Reshaping a nanobody against a Bacillaceae transposase

The surface this nanobody covers is mostly helical: two stretches of a transposase from Bacillaceae, with methionine and aromatic side chains set among charged and polar ones. The chain used here may be just one domain of the protein.

Target sequence: MPYHKNKMAAFEAAQNGMRKVTDVYVNLQAMKHDPEFGREVKRFWEEINEAYQQVENADEVASEHQREQLSEFRETLKQYVSELNEYNDLR

Starting nanobody: EVQLVESGGGLVQAGESLRLSCAASGSISSFTTMGWYRQPPGKQREGVAAILSSGIAGYAESVKGRFAISKANAKNTVYLQMNSLRPEDTAVYYCKVRVGSRSYWGQGTQVTVSS

Folding the sequences together gives this model.
Amino acid sequence: MPYHKNKMAAFEAAQNGMRKVTDVYVNLQAMKHDPEFGREVKRFWEEINEAYQQVENADEVASEHQREQLSEFRETLKQYVSELNEYNDLR
Amino acid sequence: EVQLVESGGGLVQAGESLRLSCAASGSISSFTTMGWYRQPPGKQREGVAAILSSGIAGYAESVKGRFAISKANAKNTVYLQMNSLRPEDTAVYYCKVRVGSRSYWGQGTQVTVSS
């Protein structure tokens, strides 16, 4: 993982990670009975893990204001995990 | 309990645009995820777009570049701007929000795109 020494760059990486994981989240809903669903679930987990790492990296150098936003990103990632578990329970 | 009311659906020709609105009871700033889903005729409901409290948005591949989700916190409303509409976009469109572990759905609004 590249080491981010700039508060702006590290925070932008976390934002991009959240955008990417949200794209996959929405695409999973569009693929519900697609034969590629399992592969996309694996991609979802990979993007979740990458986003958590990017949020952790950003938090090391974040301003107080940025830390508030990073906390919201963590809650969103936690919710994505919860929704995926609910989805599996309903299957 | 959260109540959602969709509006803005209708009949349009291919290539035209529509804007859907979803008015929510309570402050949408407290919702972690808000989104639009659609159910095409004879098909399962599918995700279209989602927007986070931060304003970060995600899209299904089939609508990326044509649709835009947005929100106006002061109006407690989520929008879906749908451009370059195609017959395959024909569906009942539903607004969904998530608060904690609970999801709430609107009753849906019909969008019909004729060729």
């Amino acid at each position: 993982m590249p080491y981010h020494k700039n508060k702006m760059a590290a925070f932008e990486a976390a934002q991009n990670g959240m955008r990417k994981v949200t794209d996959v989240y929405v695409n999973l809903q569009a693929m519900k009975h697609d034969p590629e669903f399992g592969r996309e679930v694996k991609r979802f987990w990979e993007e979740i893990n990458e986003a958590y790492q990017q949020v952790e990296n950003a938090d090391e150098v974040a301003s107080e204001h940025q830390r508030e936003q990073l906390s919201e990103f963590r809650e969103t990632l936690k919710q994505y995990v919860s929704e995926l578990n609910e989805y599996n329970d309903l299957r | 309990e959260v109540q959602l009311v969709e509006s803005g659906g209708g009949l349009v020709q291919a290539g035209e645009s529509l804007r859907l609105s979803c008015a929510a009871s309570g402050s949408i700033s407290s919702f972690t995820t808000m989104g639009w889903y659609r159910q095409p005729p004879g098909k399962q409901r599918e995700g279209v777009a989602a927007i986070l409290s931060s304003g970060i948005a995600g899209y299904a591949e089939s609508v990326k570049g044509r649709f835009a989700i947005s929100k106006a916190n002061a109006k407690n409303t989520v929008y879906l701007q749908m451009n370059s509409l195609r017959p395959e976009d024909t569906a009942v469109y539903y607004c969904k929000v998530r608060v904690g572990s609970r999801s709430y759905w609107g009753q849906g609004t019909q969008v019909t795109v004729s060729s």

Every complex here is a computer model, and every binding outcome is predicted from those models rather than measured. Each design applies one or two swaps to the running best, initially the starting nanobody. Residues are numbered sequentially along each chain, not by an antibody scheme, and CDR1, CDR2 and CDR3 are the binder's variable loops.

1. Q: Binder L52 rests against target T76, while A57, also in CDR2, grazes target R19, T22 and D23. What does L52R/A57K do? A: The design ranks far worse and is dropped. It yields no reliable pose, so there are no new contacts to read. Two long, positive side chains may be hard to fit here, but either swap could be responsible.

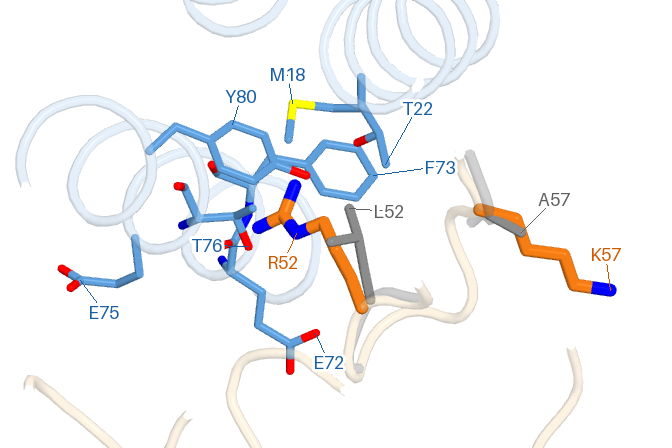
L52R/A57K laid onto the earlier pose near target M18, T22 and T76, with old side chains gray, new ones orange and target residues blue. Only one of the repeated predictions is pictured each time, with dashes for its possible hydrogen bonds; the discussion ignores those that don't recur across predictions.

2. Q: In CDR3, R98 lies against target Q79 and E83 and forms salt bridges with E83 and E86, while binder S101 just brushes E86. How does R98I/S101G fare? A: It is a better predicted binder and becomes the running best. I98 keeps the packing on target Q79, which G101 skims. Both salt bridges go, as does binder T32's hydrogen bond to Q79. Charge pairs exposed to water often contribute little, which may explain why these are expendable.

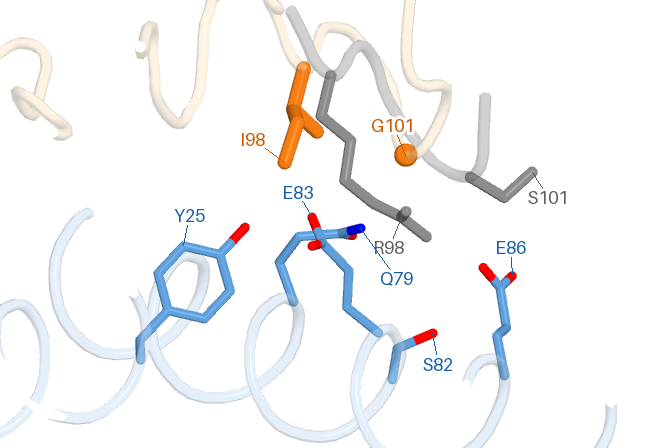
R98I/S101G beside target Q79, E83 and E86.

3. Q: Binder I56 nestles among target Q15, M18, R19 and F73, and G101 hardly reaches target Q79. What comes of I56V/G101L? A: The pair is predicted to be harmful. The shorter V56 loses target Q15, although L101 now packs against Q79. Binder F31 also gains target E72 and E75, and binder T33 hydrogen-bonds to Q79. A snug fit at 56 may matter more than these additions, though the swaps are not separated.

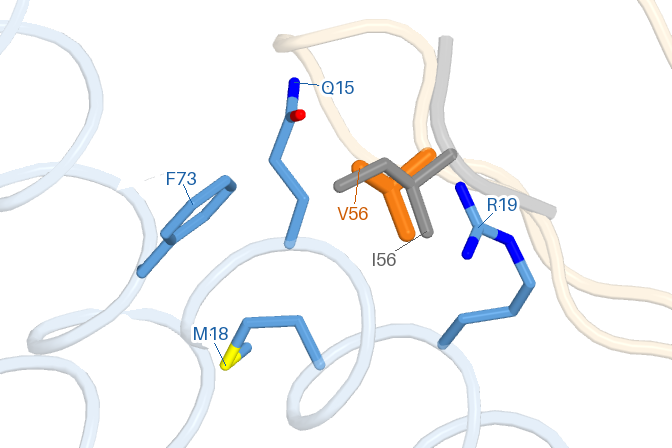
I56V among target Q15, M18, R19 and F73.

4. Q: Binder A57 makes only glancing contact with target R19, T22 and D23. Does A57P matter? A: It gives a poorer predicted binder. Proline makes the same faint contacts, so they do not explain the result. Its ring restricts the backbone and removes an amide hydrogen, which might disturb CDR2.

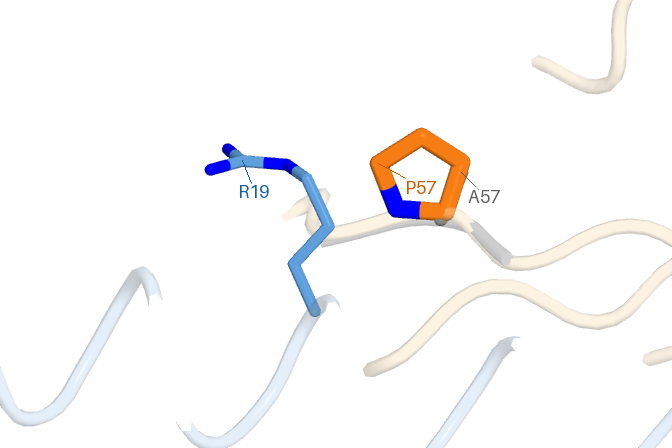
A57P next to target R19.

5. Q: In CDR1, T33 sits at the edge of contact with target T76 and Y80. What happens with T33I? A: The swap is predicted to be helpful and is carried forward. I33 packs against target Y25, T76 and Y80, although binder Y37 loses a hydrogen bond to Y25. The likely benefit is that a larger, nonpolar side chain covers tyrosine surfaces that threonine could not reach well.

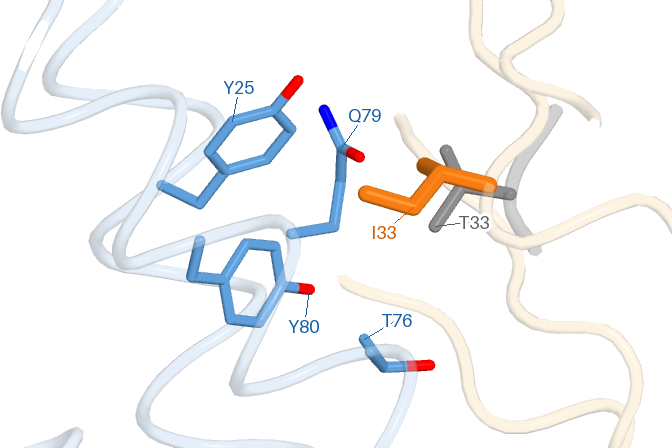
T33I with target Y25, T76, Q79 and Y80.

6. Q: Binder T32 now leans on target T76 and Q79, and A57 still skims target R19, T22 and D23. Where does T32E/A57H land? A: It ranks far worse. E32 retains only light contact with its neighbors, and H57 gains nothing over alanine. A negative charge near target E75 or a bulky ring at binder 57 could each be costly.

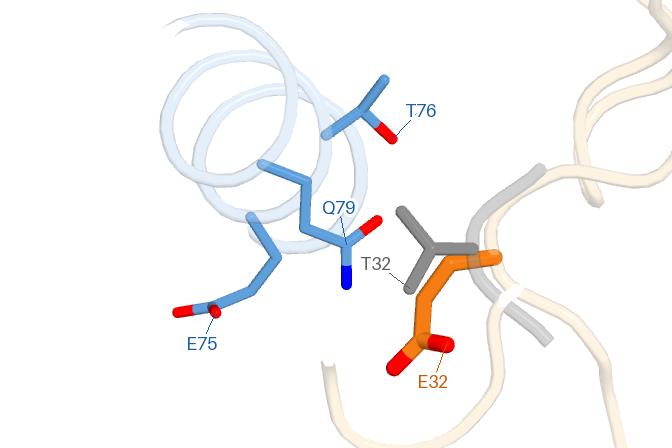
T32E near target E75, T76 and Q79.

7. Q: Binder Y59 uses its backbone to hydrogen-bond with target D23 and N27, and binder K96 forms a salt bridge with target E83. What is the effect of Y59E/K96L? A: The result is a much poorer predicted binder. E59 keeps only the bond to D23, and L96 has no lasting contact with the target. The lost charge pair may hurt, as may placing a glutamate near the acidic D23.

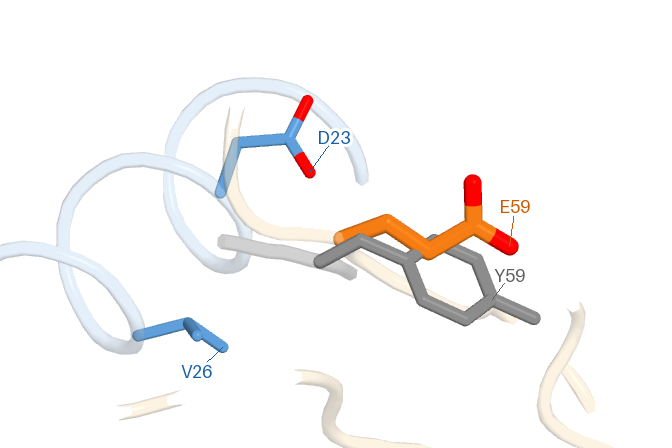
Y59E beside target D23 and V26.

8. Q: Binder I33 covers target Y25, T76 and Y80, and I56 covers target Q15, M18, R19 and F73. How does I33S/I56K compare? A: It is predicted to be very harmful, and the model finds no dependable placement. Serine presumably gives up nonpolar packing, while lysine brings positive charge close to target R19.

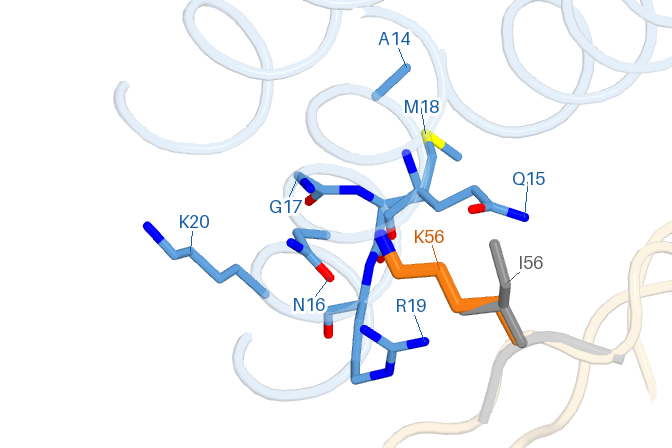
I56K overlaid on the earlier pose near target Q15, M18 and R19.

9. Q: The backbone of binder Y59 bonds to target D23 and N27, while I98 rests on target Q79. What about Y59L/I98L? A: This design ranks worse. Both leucines preserve those contacts, but binder I33 loses its packing against target Y25. The altered shapes may shift the nanobody enough to loosen a contact elsewhere.

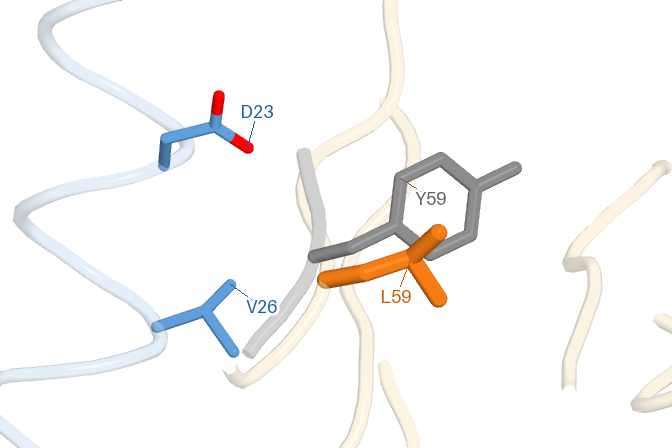
Y59L alongside target D23 and V26.

10. Q: Binder G58 lightly touches target T22, D23 and V26, next to Y59 and its backbone bonds. What follows from G58N/Y59S? A: Together they make a far poorer predicted binder. N58 presses on target T22 and D23 and hydrogen-bonds to the backbone of R19. However, S59 loses the bonds to target D23 and N27, and binder T32 no longer packs on target Q79. A side chain at 58 may push the neighboring backbone off the helix.

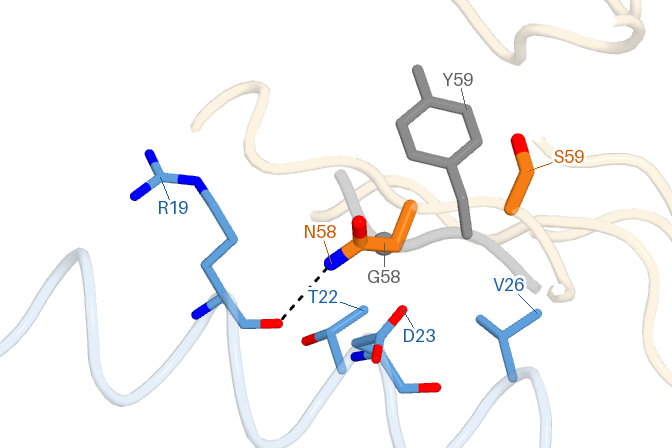
G58N/Y59S facing target R19, T22, D23 and V26.

11. Q: With binder I56 seated among target Q15, M18, R19 and F73, and G58 skimming target T22, D23 and V26, what does I56M/G58E bring? A: It ranks far worse, with no trustworthy pose to inspect. Glutamate would add bulk and negative charge beside target D23, a plausible cause, though the flexible methionine may also contribute.

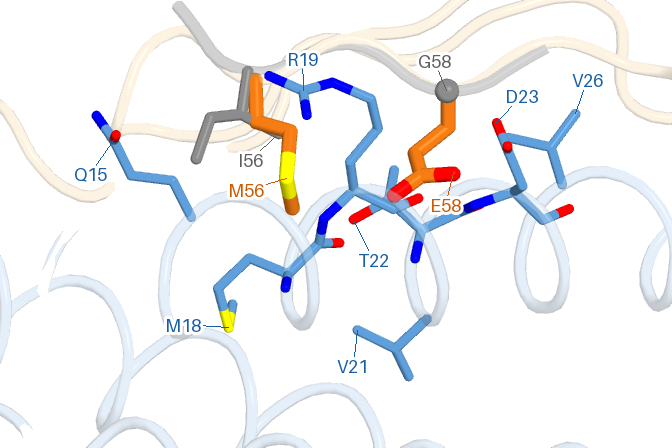
I56M/G58E laid onto the earlier pose by target M18, R19, T22 and D23.

12. Q: Binder T32 contacts target T76 and Q79, while S54 in CDR2 scarcely meets target E72 and F73. How does T32Q/S54Y turn out? A: The pair is predicted to be harmless but no real help, so the running best stays. Y54 packs against target E72 and F73 and hydrogen-bonds to T76. Meanwhile Q32 only grazes target Q79, and binder S53 loses its hydrogen bond to E72. Gains and losses may cancel.

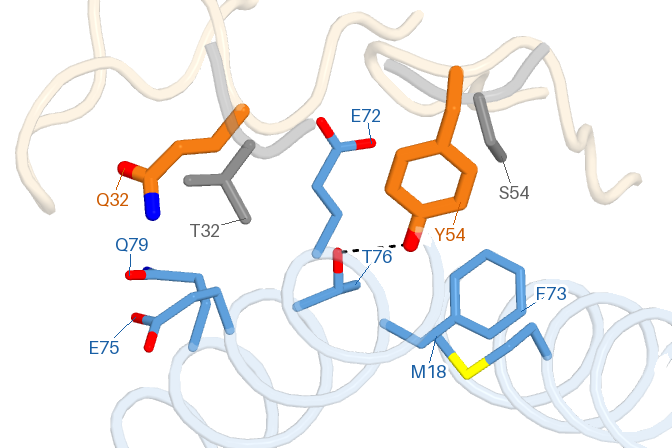
T32Q/S54Y with target E72, F73, T76 and Q79.

13. Q: Binder T32 again starts against target T76 and Q79. What does T32I do alone? A: It ranks about the same and is not kept. I32 holds on to T76 but not Q79, suggesting that neither the threonine hydroxyl nor that Q79 contact is essential.

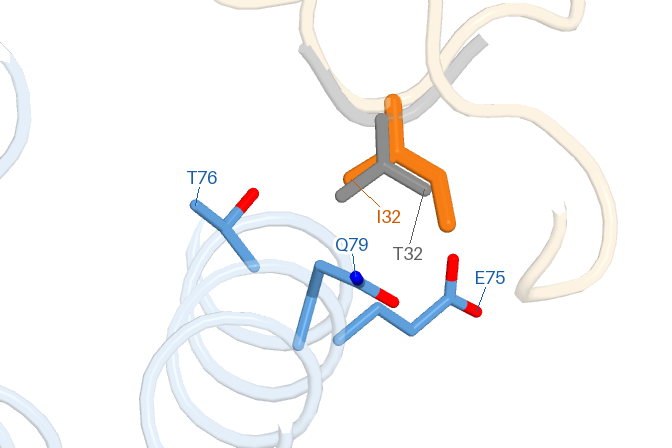
T32I beside target E75, T76 and Q79.

14. Q: Binder G58 has no side chain and just brushes target T22, D23 and V26. What is the verdict on G58Y? A: The swap is predicted to be highly harmful, and no convincing complex emerges. Here position 58 alone is responsible. The simplest reading is that the binder passes too close to the helix to accommodate a ring.

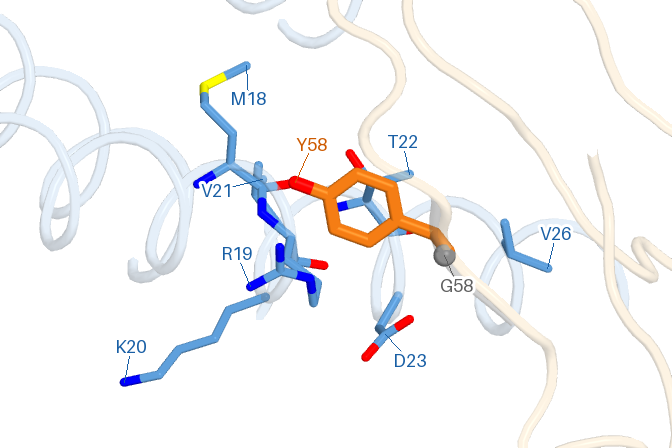
G58Y overlaid on the earlier pose near target T22, D23 and V26.

15. Q: In the running best, L52 lies against target M18 and T76, and G58 grazes target T22, D23 and V26. How does L52T/G58S perform? A: It is a much poorer predicted binder. T52 keeps T76 but loses M18, while S58 packs on target T22 and D23 and hydrogen-bonds to D23. Binder Y37 and S54 gain contacts, but binder I33, S53 and I56 lose theirs with target Y25, E72 and Q15, respectively. Even serine may displace the loop, though the smaller residue at 52 could share the blame.

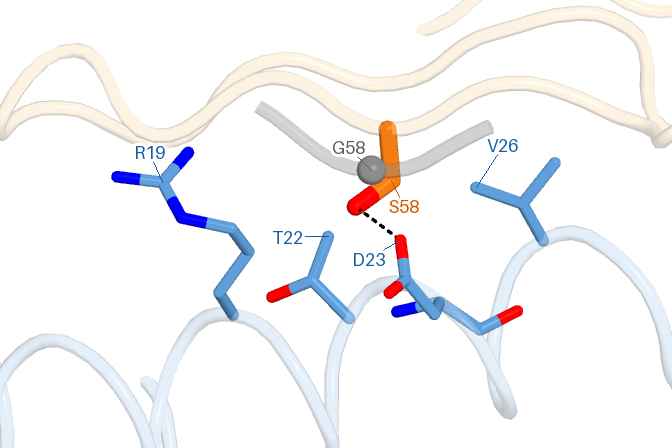
G58S facing target R19, T22, D23 and V26.

16. Q: Binder S53 hydrogen-bonds to target E72, and K96 pairs with target E83. What results from S53R/K96R? A: The design ranks better and becomes the running best. R53 lies along target E72 and forms a salt bridge with E75. R96 keeps the bridge to target E83 and adds a hydrogen bond to Y25. Packing on target Q79 passes from binder T32 to I33. Arginine's reach and positive charge probably suit this acidic stretch, though neither swap can be credited alone.

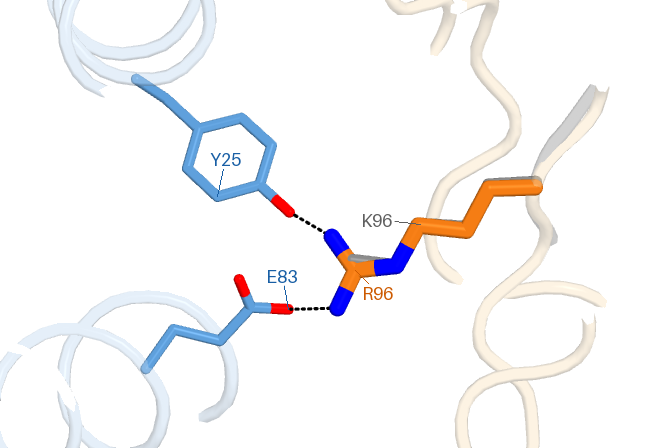
K96R with target Y25 and E83.

The best design overall carries T33I/S53R/K96R/R98I/S101G. It is a far better predicted binder than the starting nanobody, and its interface is modeled with confidence.

Final nanobody: EVQLVESGGGLVQAGESLRLSCAASGSISSFTIMGWYRQPPGKQREGVAAILRSGIAGYAESVKGRFAISKANAKNTVYLQMNSLRPEDTAVYYCRVIVGGRSYWGQGTQVTVSS

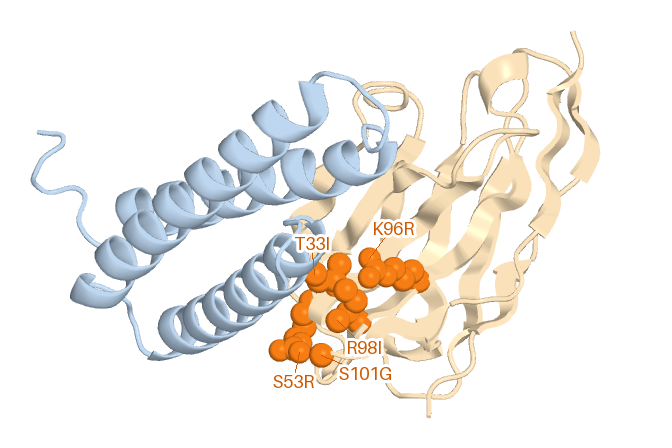
The whole final complex, with the target pale blue, the binder pale orange and side chains that differ from the start as orange spheres.

What this target wants, according to the predictions, is nonpolar packing with positive charges nearby. Isoleucine suits binder position 33, where it covers target Y25, T76, Q79 and Y80, and T33I is the only gain traced to a single swap. Binder I56 on target Q15, M18, R19 and F73, L52 on target T76, and I98 on target Q79 also look worth keeping, though their evidence comes from paired swaps. Arginines at binder 53 and 96 are favored together, facing target E75 and E83.

The predictions also favor leaving binder A57, G58 and Y59 alone, with the backbone of 59 bonded to target D23 and N27. Binder Y37, Q44, E46, E61 and K64 complete the interface but are untested, while position 32 tolerates isoleucine. The things to avoid are a side chain at 58, proline or bulk at 57, acidic residues near the target's own, and smaller or polar replacements at the packing positions. Extra hydrogen bonds are no guarantee of a better predicted binder when existing contacts slip.